Designing a minibinder against a CesT family chaperone

The chemical problem at this site is to cover a surface that mixes exposed hydrocarbon with charged side chains and open loop backbone, each of which offers a different kind of contact. The target is a CesT family type III secretion system chaperone from Pseudomonadota, and the binder is a largely helical protein of 92 residues. The structures are predictions, and every effect on binding is a computed judgment of the modelled interface, with nothing measured.

Target sequence: MTHPYQNLLTDLAQHIGVDPPSLLAEQELRIDALSIFVQQSGEEEAPDVLLCTVLGELPQPRFAQVARTLLQANHLWVGTGGGTLGLSPEGDTVTWCLRLPLQKLDAQMLAVLLADFAKLGLAWREYLEADEGAAPEAPMQMPSMMFAMRV

Starting binder: LFFLFMDMEELKLYAKAQKQFLKQLIESGPFERLVEVLKKQFLEIYFFLKRFGDGDDLDDVEDVVTEEELEEGKEEFEEFIKSEEYQSFRRR

Substitutions are always in the binder. Each mutant is made from the running best and compared with it, beginning with the starting design.

The first mutant is K40E+E75R, at positions in helices 2 and 3 that have no stable contact with the target. Predicted binding is essentially unchanged, and the pair is not kept. Binder E40 forms a salt bridge with target K119, while R75 finds no partner. An exposed ion pair may gain little over the same charges in water.

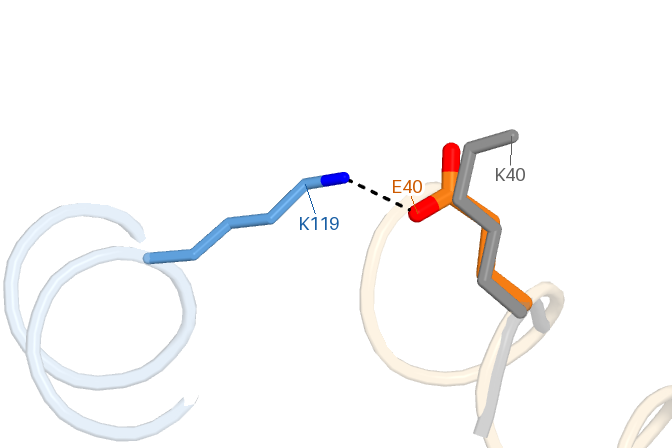
K40E beside target K119, with the old side chain in gray, the new one in orange and the target in blue. Only one of the repeated predictions is pictured each time, with dashes for its possible hydrogen bonds; the text goes by what most predictions agree on, which may be fewer bonds.

In F31P+F52N, the binder's loop residue F31 starts against target Y127 and A130, while F52 is not engaged. The pair is predicted to be harmless but offers no reason to adopt it. Proline keeps both contacts and adds target E126, and N52 stays uninvolved. Apparently a compact nonpolar ring can serve here.

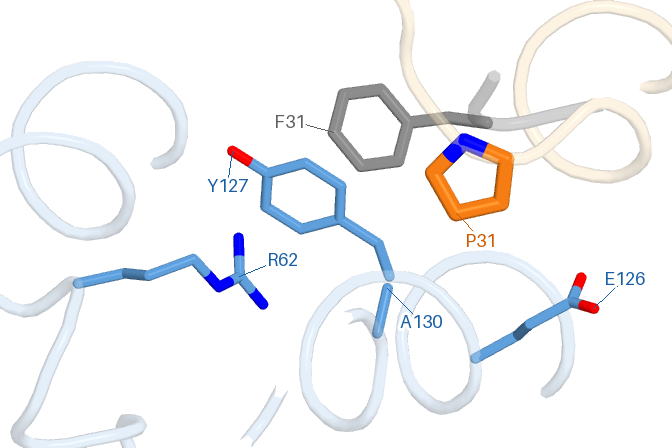
F31P with target R62, E126, Y127 and A130.

Q18R+R92I alters two hydrogen-bonding residues: binder Q18 in helix 1 binds the backbone of target V78, and the terminal R92 binds that of target Q103 and L105. Computed binding goes down. R18 preserves its bond, whereas I92 only lies against target K104, L105 and D106. The missing terminal hydrogen bonds are a plausible cause, though neither substitution is tested alone.

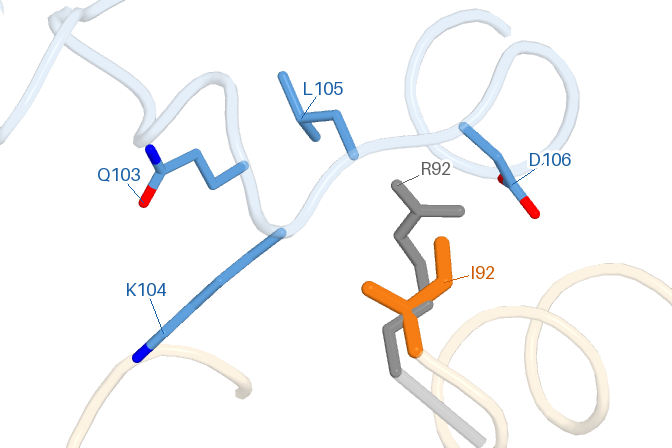
R92I with target Q103, K104, L105 and D106.

Next is S28E+D60G, in helix 1 and a loop, where neither original residue holds on to the target. The mutant is level by the score and is set aside. Binder E28 just grazes target T69 and G60 makes no lasting contact, so both probably lie too far out to matter.

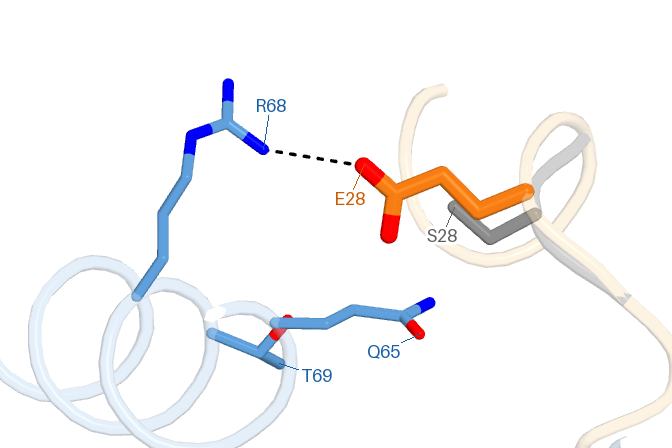
S28E with target Q65, R68 and T69.

F2Y+M8L changes a loop phenylalanine that nestles among target G81, L98, L113, D116 and F117, along with a methionine that has no regular partner. Predicted binding holds steady, and the starting design remains the running best. Binder Y2 touches target G81, G82 and L98 but leaves the helical side of the pocket, and L8 is idle. The ring seems able to shift at little cost.

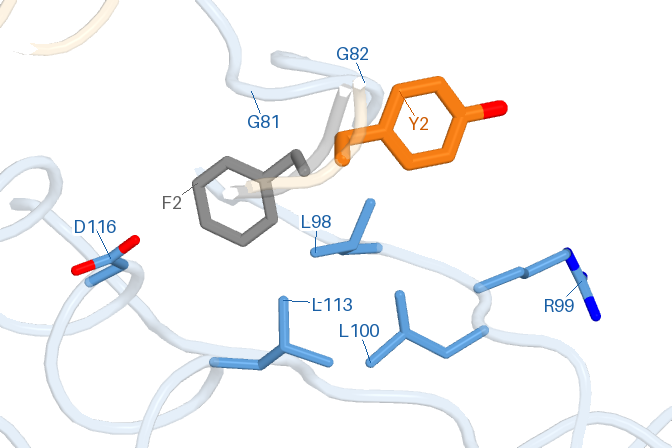
F2Y with target G81, G82, L98, L113 and D116.

In F31L+L34R, binder F31 again starts on target Y127 and A130, and L34 in helix 2 rests on target A123, W124 and Y127. This mutant is far inferior by the score. L31 loses its hold, while R34 occupies the leucine's site. Forcing a charge onto this nonpolar patch is probably expensive, and the loss at position 31 may add to the cost.

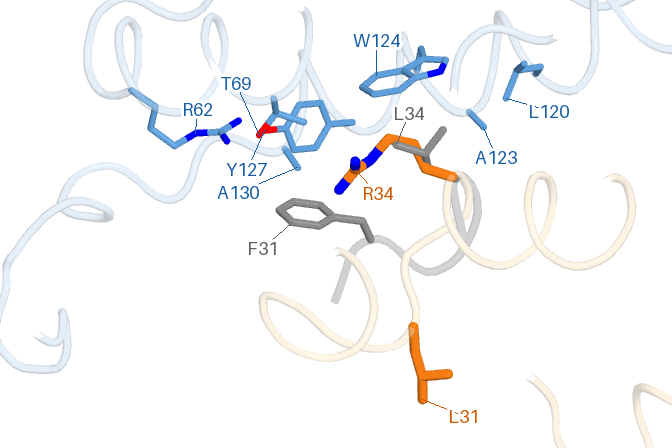
L34R and F31L with target A123, W124, Y127 and A130.

Q18L+L34F replaces the glutamine bonded to target V78 and the leucine beside target W124. Predicted binding is weaker. Binder L18 still touches V78 but cannot hydrogen bond through its side chain. F34 keeps the leucine's partners and reaches target L120, while binder F21 slips off target G79 and W124. The larger ring may crowd its neighbour, although the two substitutions cannot be separated.

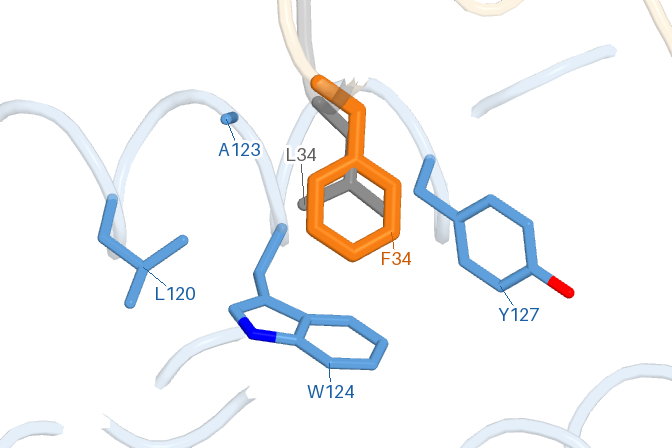
L34F with target L120, A123, W124 and Y127.

E85Y+S88N lies in helix 4, where binder E85 leans on target Q108 and V112 and S88 hydrogen bonds to target D106. The change is predicted to be neutral and is not carried forward. Y85 adds target M109, while N88 gives up the hydrogen bond and only skims target Q108. A gain may offset a loss, or both may be minor.

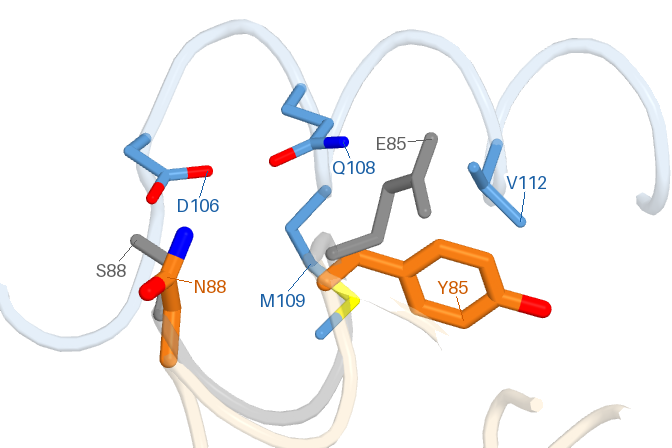
E85Y and S88N with target D106, Q108, M109 and V112.

In F21R+Y86F, binder F21 in helix 1 fills a hollow lined by target T69, Q72, A73, V78, G79 and W124, whereas Y86 only brushes target M109. Computed binding goes down sharply. R21 hydrogen bonds to target Q72 and the T69 backbone but abandons A73, G79 and W124, and F86 makes no lasting contact. The new polar bonds seem poor compensation for the lost nonpolar burial.

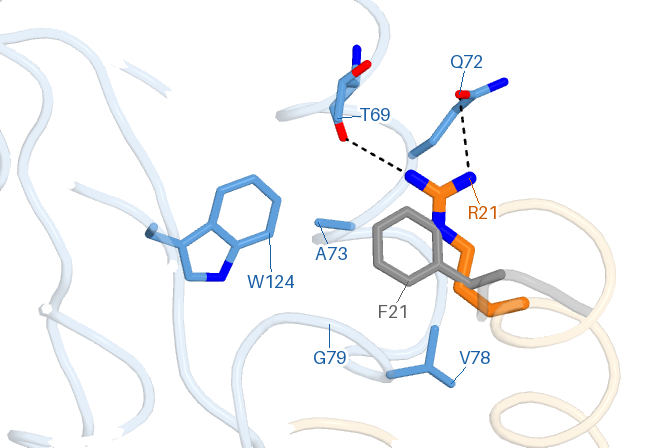
F21R with target T69, Q72, A73, V78, G79 and W124.

F21R+V37I pairs the same arginine with a change to the helix 2 valine that sits on target L120 and A123. Predicted binding is much weaker. The model cannot place the binder reliably, so there are no new contacts to interpret. Two large losses sharing F21R point toward the arginine and leave the effect of V37I unknown.

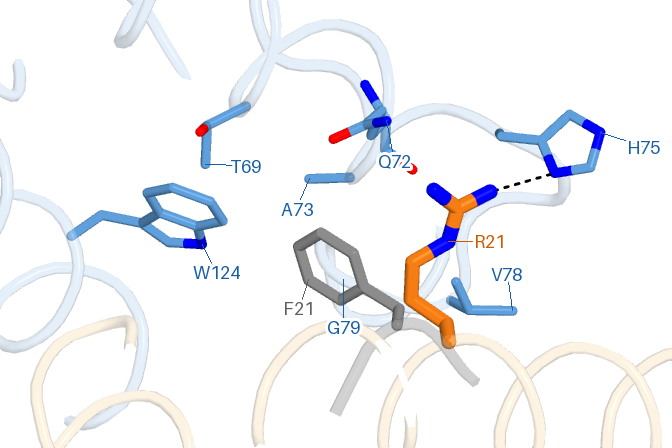
F21R with target T69, Q72, A73, H75, V78 and W124.

F5L+R92L edits both ends of the binder. F5 spans target L100, P101, K104, L105 and L113, and R92 bonds to the backbone of the same region. The pair is predicted to be harmful. Binder L5 retains only target P101 and K104, and L92 moves to target M109 without hydrogen bonds. Shorter reach at position 5 or the missing arginine could each be responsible.

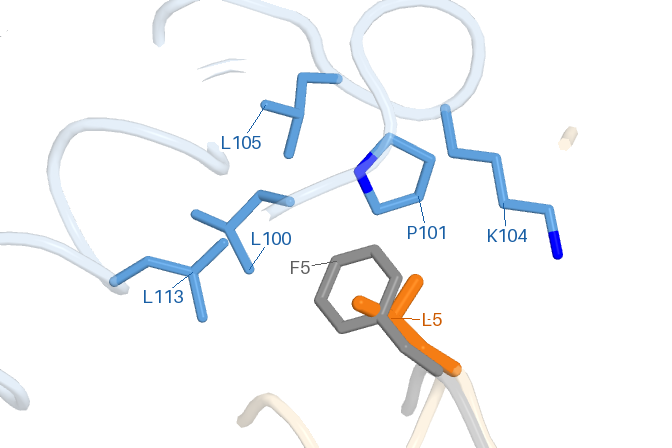
F5L with target L100, P101, K104, L105 and L113.

F5W+F31Y enlarges the binder rings that lie by target L100 and Y127, respectively. Computed binding stays about where it was, so the running best stands. W5 keeps the old partners except target L113, and Y31 keeps its own while hydrogen bonding to target Q65. Both sites appear to accept a larger aromatic without rewarding it.

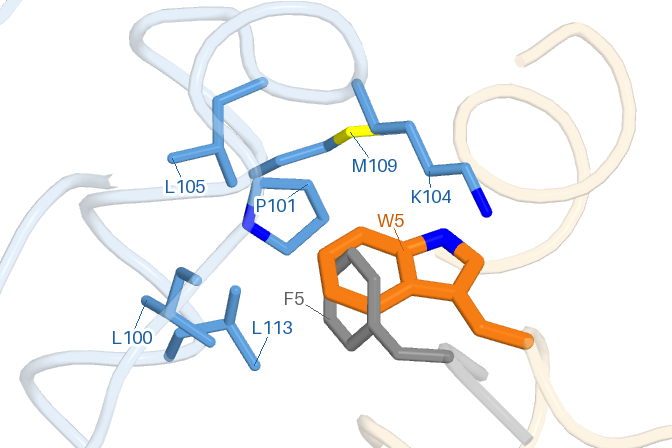
F5W with target L100, P101, K104, L105, M109 and L113.

Y14N+L22I falls in helix 1. Binder Y14 lies against target W77 and V78 and bonds to the W77 backbone, while L22 has no steady partner. The mutant is superior by the score and becomes the running best. N14 bonds to the backbone of target L76 instead, and I22 remains out of contact. A small amide may suit this loop, but the contacts shrink overall and do not really explain the gain.

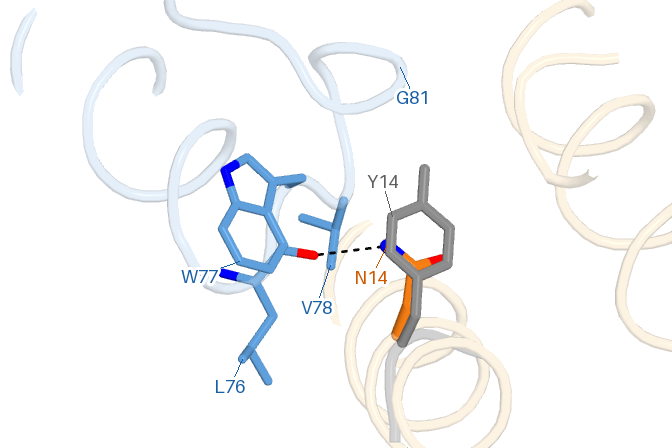
Y14N with target L76, W77, V78 and G81.

On this new background, Q18M+F21M replaces the binder glutamine at target V78 and the ring in the hollow by target W124. The pair is predicted to be harmless and is not retained. M18 touches V78 without a hydrogen bond, so that bond looks dispensable. M21 keeps target Q72, A73, V78 and W124, suggesting that the hollow needs nonpolar bulk more than aromaticity.

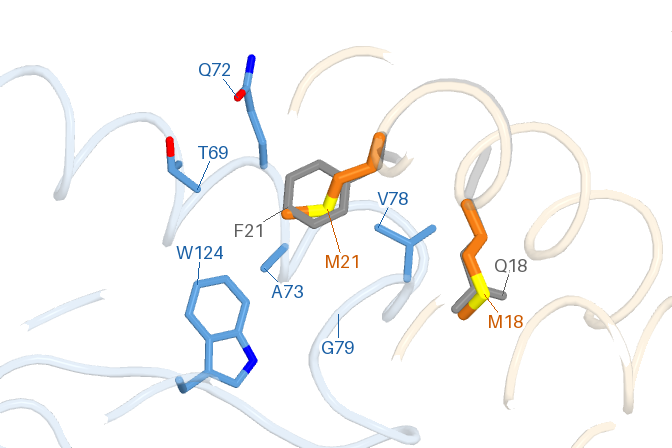
F21M and Q18M with target T69, Q72, A73, V78 and W124.

In L34K+F89R, binder L34 starts on target A123, W124 and Y127, and F89 in helix 4 on target K104 and M109. Computed binding drops steeply. K34 stays on the same patch, and R89 keeps only M109. As with L34R, burying a positive charge is a likely penalty, though R89 also brings charge to a nonpolar contact.

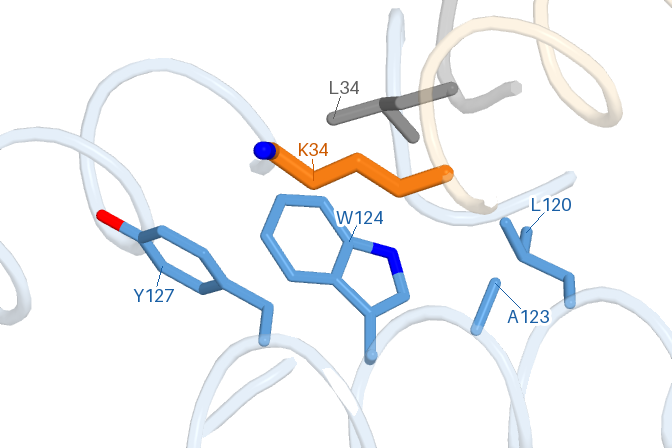
L34K with target L120, A123, W124 and Y127.

F2Y+L4Y changes the binder's N-terminal loop, where F2 sits in the pocket by target L98 and L4 touches target M109. The mutant is inferior by the score. Y2 now reaches only target G81 and G82, Y4 disengages, and binder L1 loses its backbone bond to target D116. F2Y was tolerated earlier, so suspicion falls on L4Y or the combination, although the background also differs.

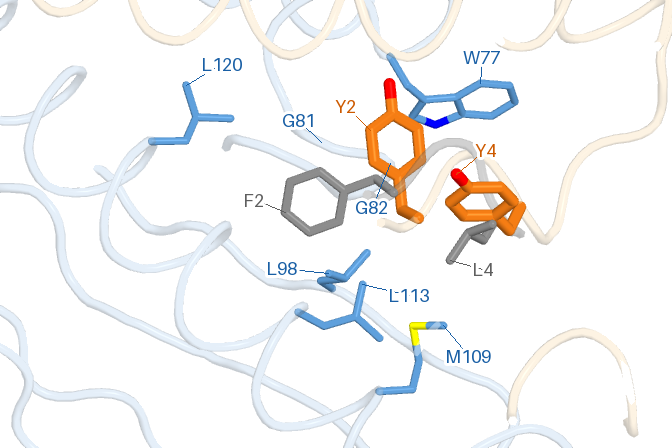
F2Y and L4Y with target G81, G82, L98, M109 and L113.

In L1G+Q18K, binder L1 touches target V112 and bonds through its backbone to target D116, while Q18 bonds to the backbone of target V78. Predicted binding is stronger, and this mutant becomes the running best. G1 keeps the D116 bond, which needs no side chain, and K18 keeps the V78 bond. Binder E44 also no longer sits close to D116. Less repulsion between these acids may help, but neither substitution can be credited alone.

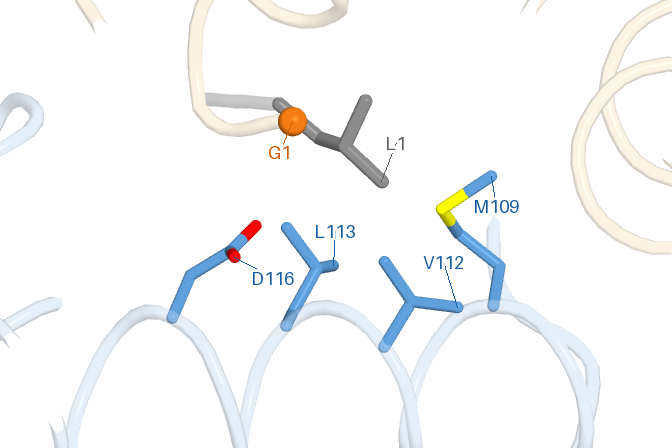
L1G with target M109, V112, L113 and D116.

The best design overall carries L1G+Y14N+Q18K+L22I. It is superior to the start by the score, and its interface is predicted with confidence.

Final binder: GFFLFMDMEELKLNAKAKKQFIKQLIESGPFERLVEVLKKQFLEIYFFLKRFGDGDDLDDVEDVVTEEELEEGKEEFEEFIKSEEYQSFRRR

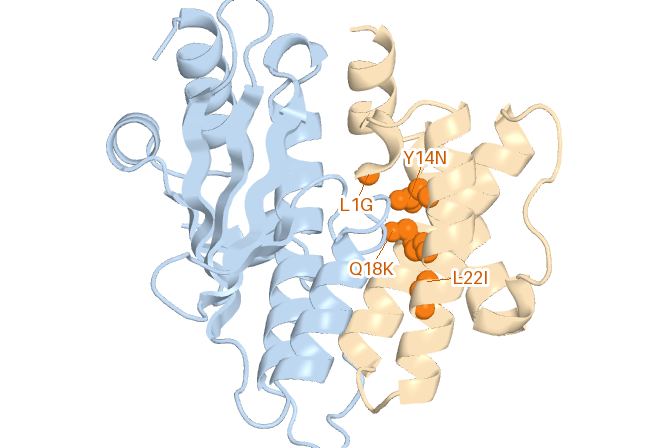
The final complex, with the target in pale blue, the binder in pale orange and the side chains that differ from the start as orange spheres.

For this target, the predictions favor uncharged, nonpolar side chains at binder positions 21 and 34, on either side of target W124. Phenylalanine or methionine serves at 21, and leucine is the best supported choice at 34. Every mutant placing a positive charge at either position fares far worse. Binder V37 and a ring at 31 extend this patch toward target L120 and Y127.

Across the rest of the interface, the predictions favor keeping aromatics at binder positions 2 and 5, against target L98 and L100, with L4 and F89 on target M109. They also favor binder R92, which bonds to the backbone of target Q103 and L105, over an aliphatic replacement. The loop at target L76 to V78 is well met by binder N14 and K18, and position 1 needs only its backbone to engage target D116. Since all substitutions come in pairs, these individual preferences are inferences. An extra salt bridge or hydrogen bond at the rim brings no clear predicted gain, and trading nonpolar burial for polar contacts is best avoided.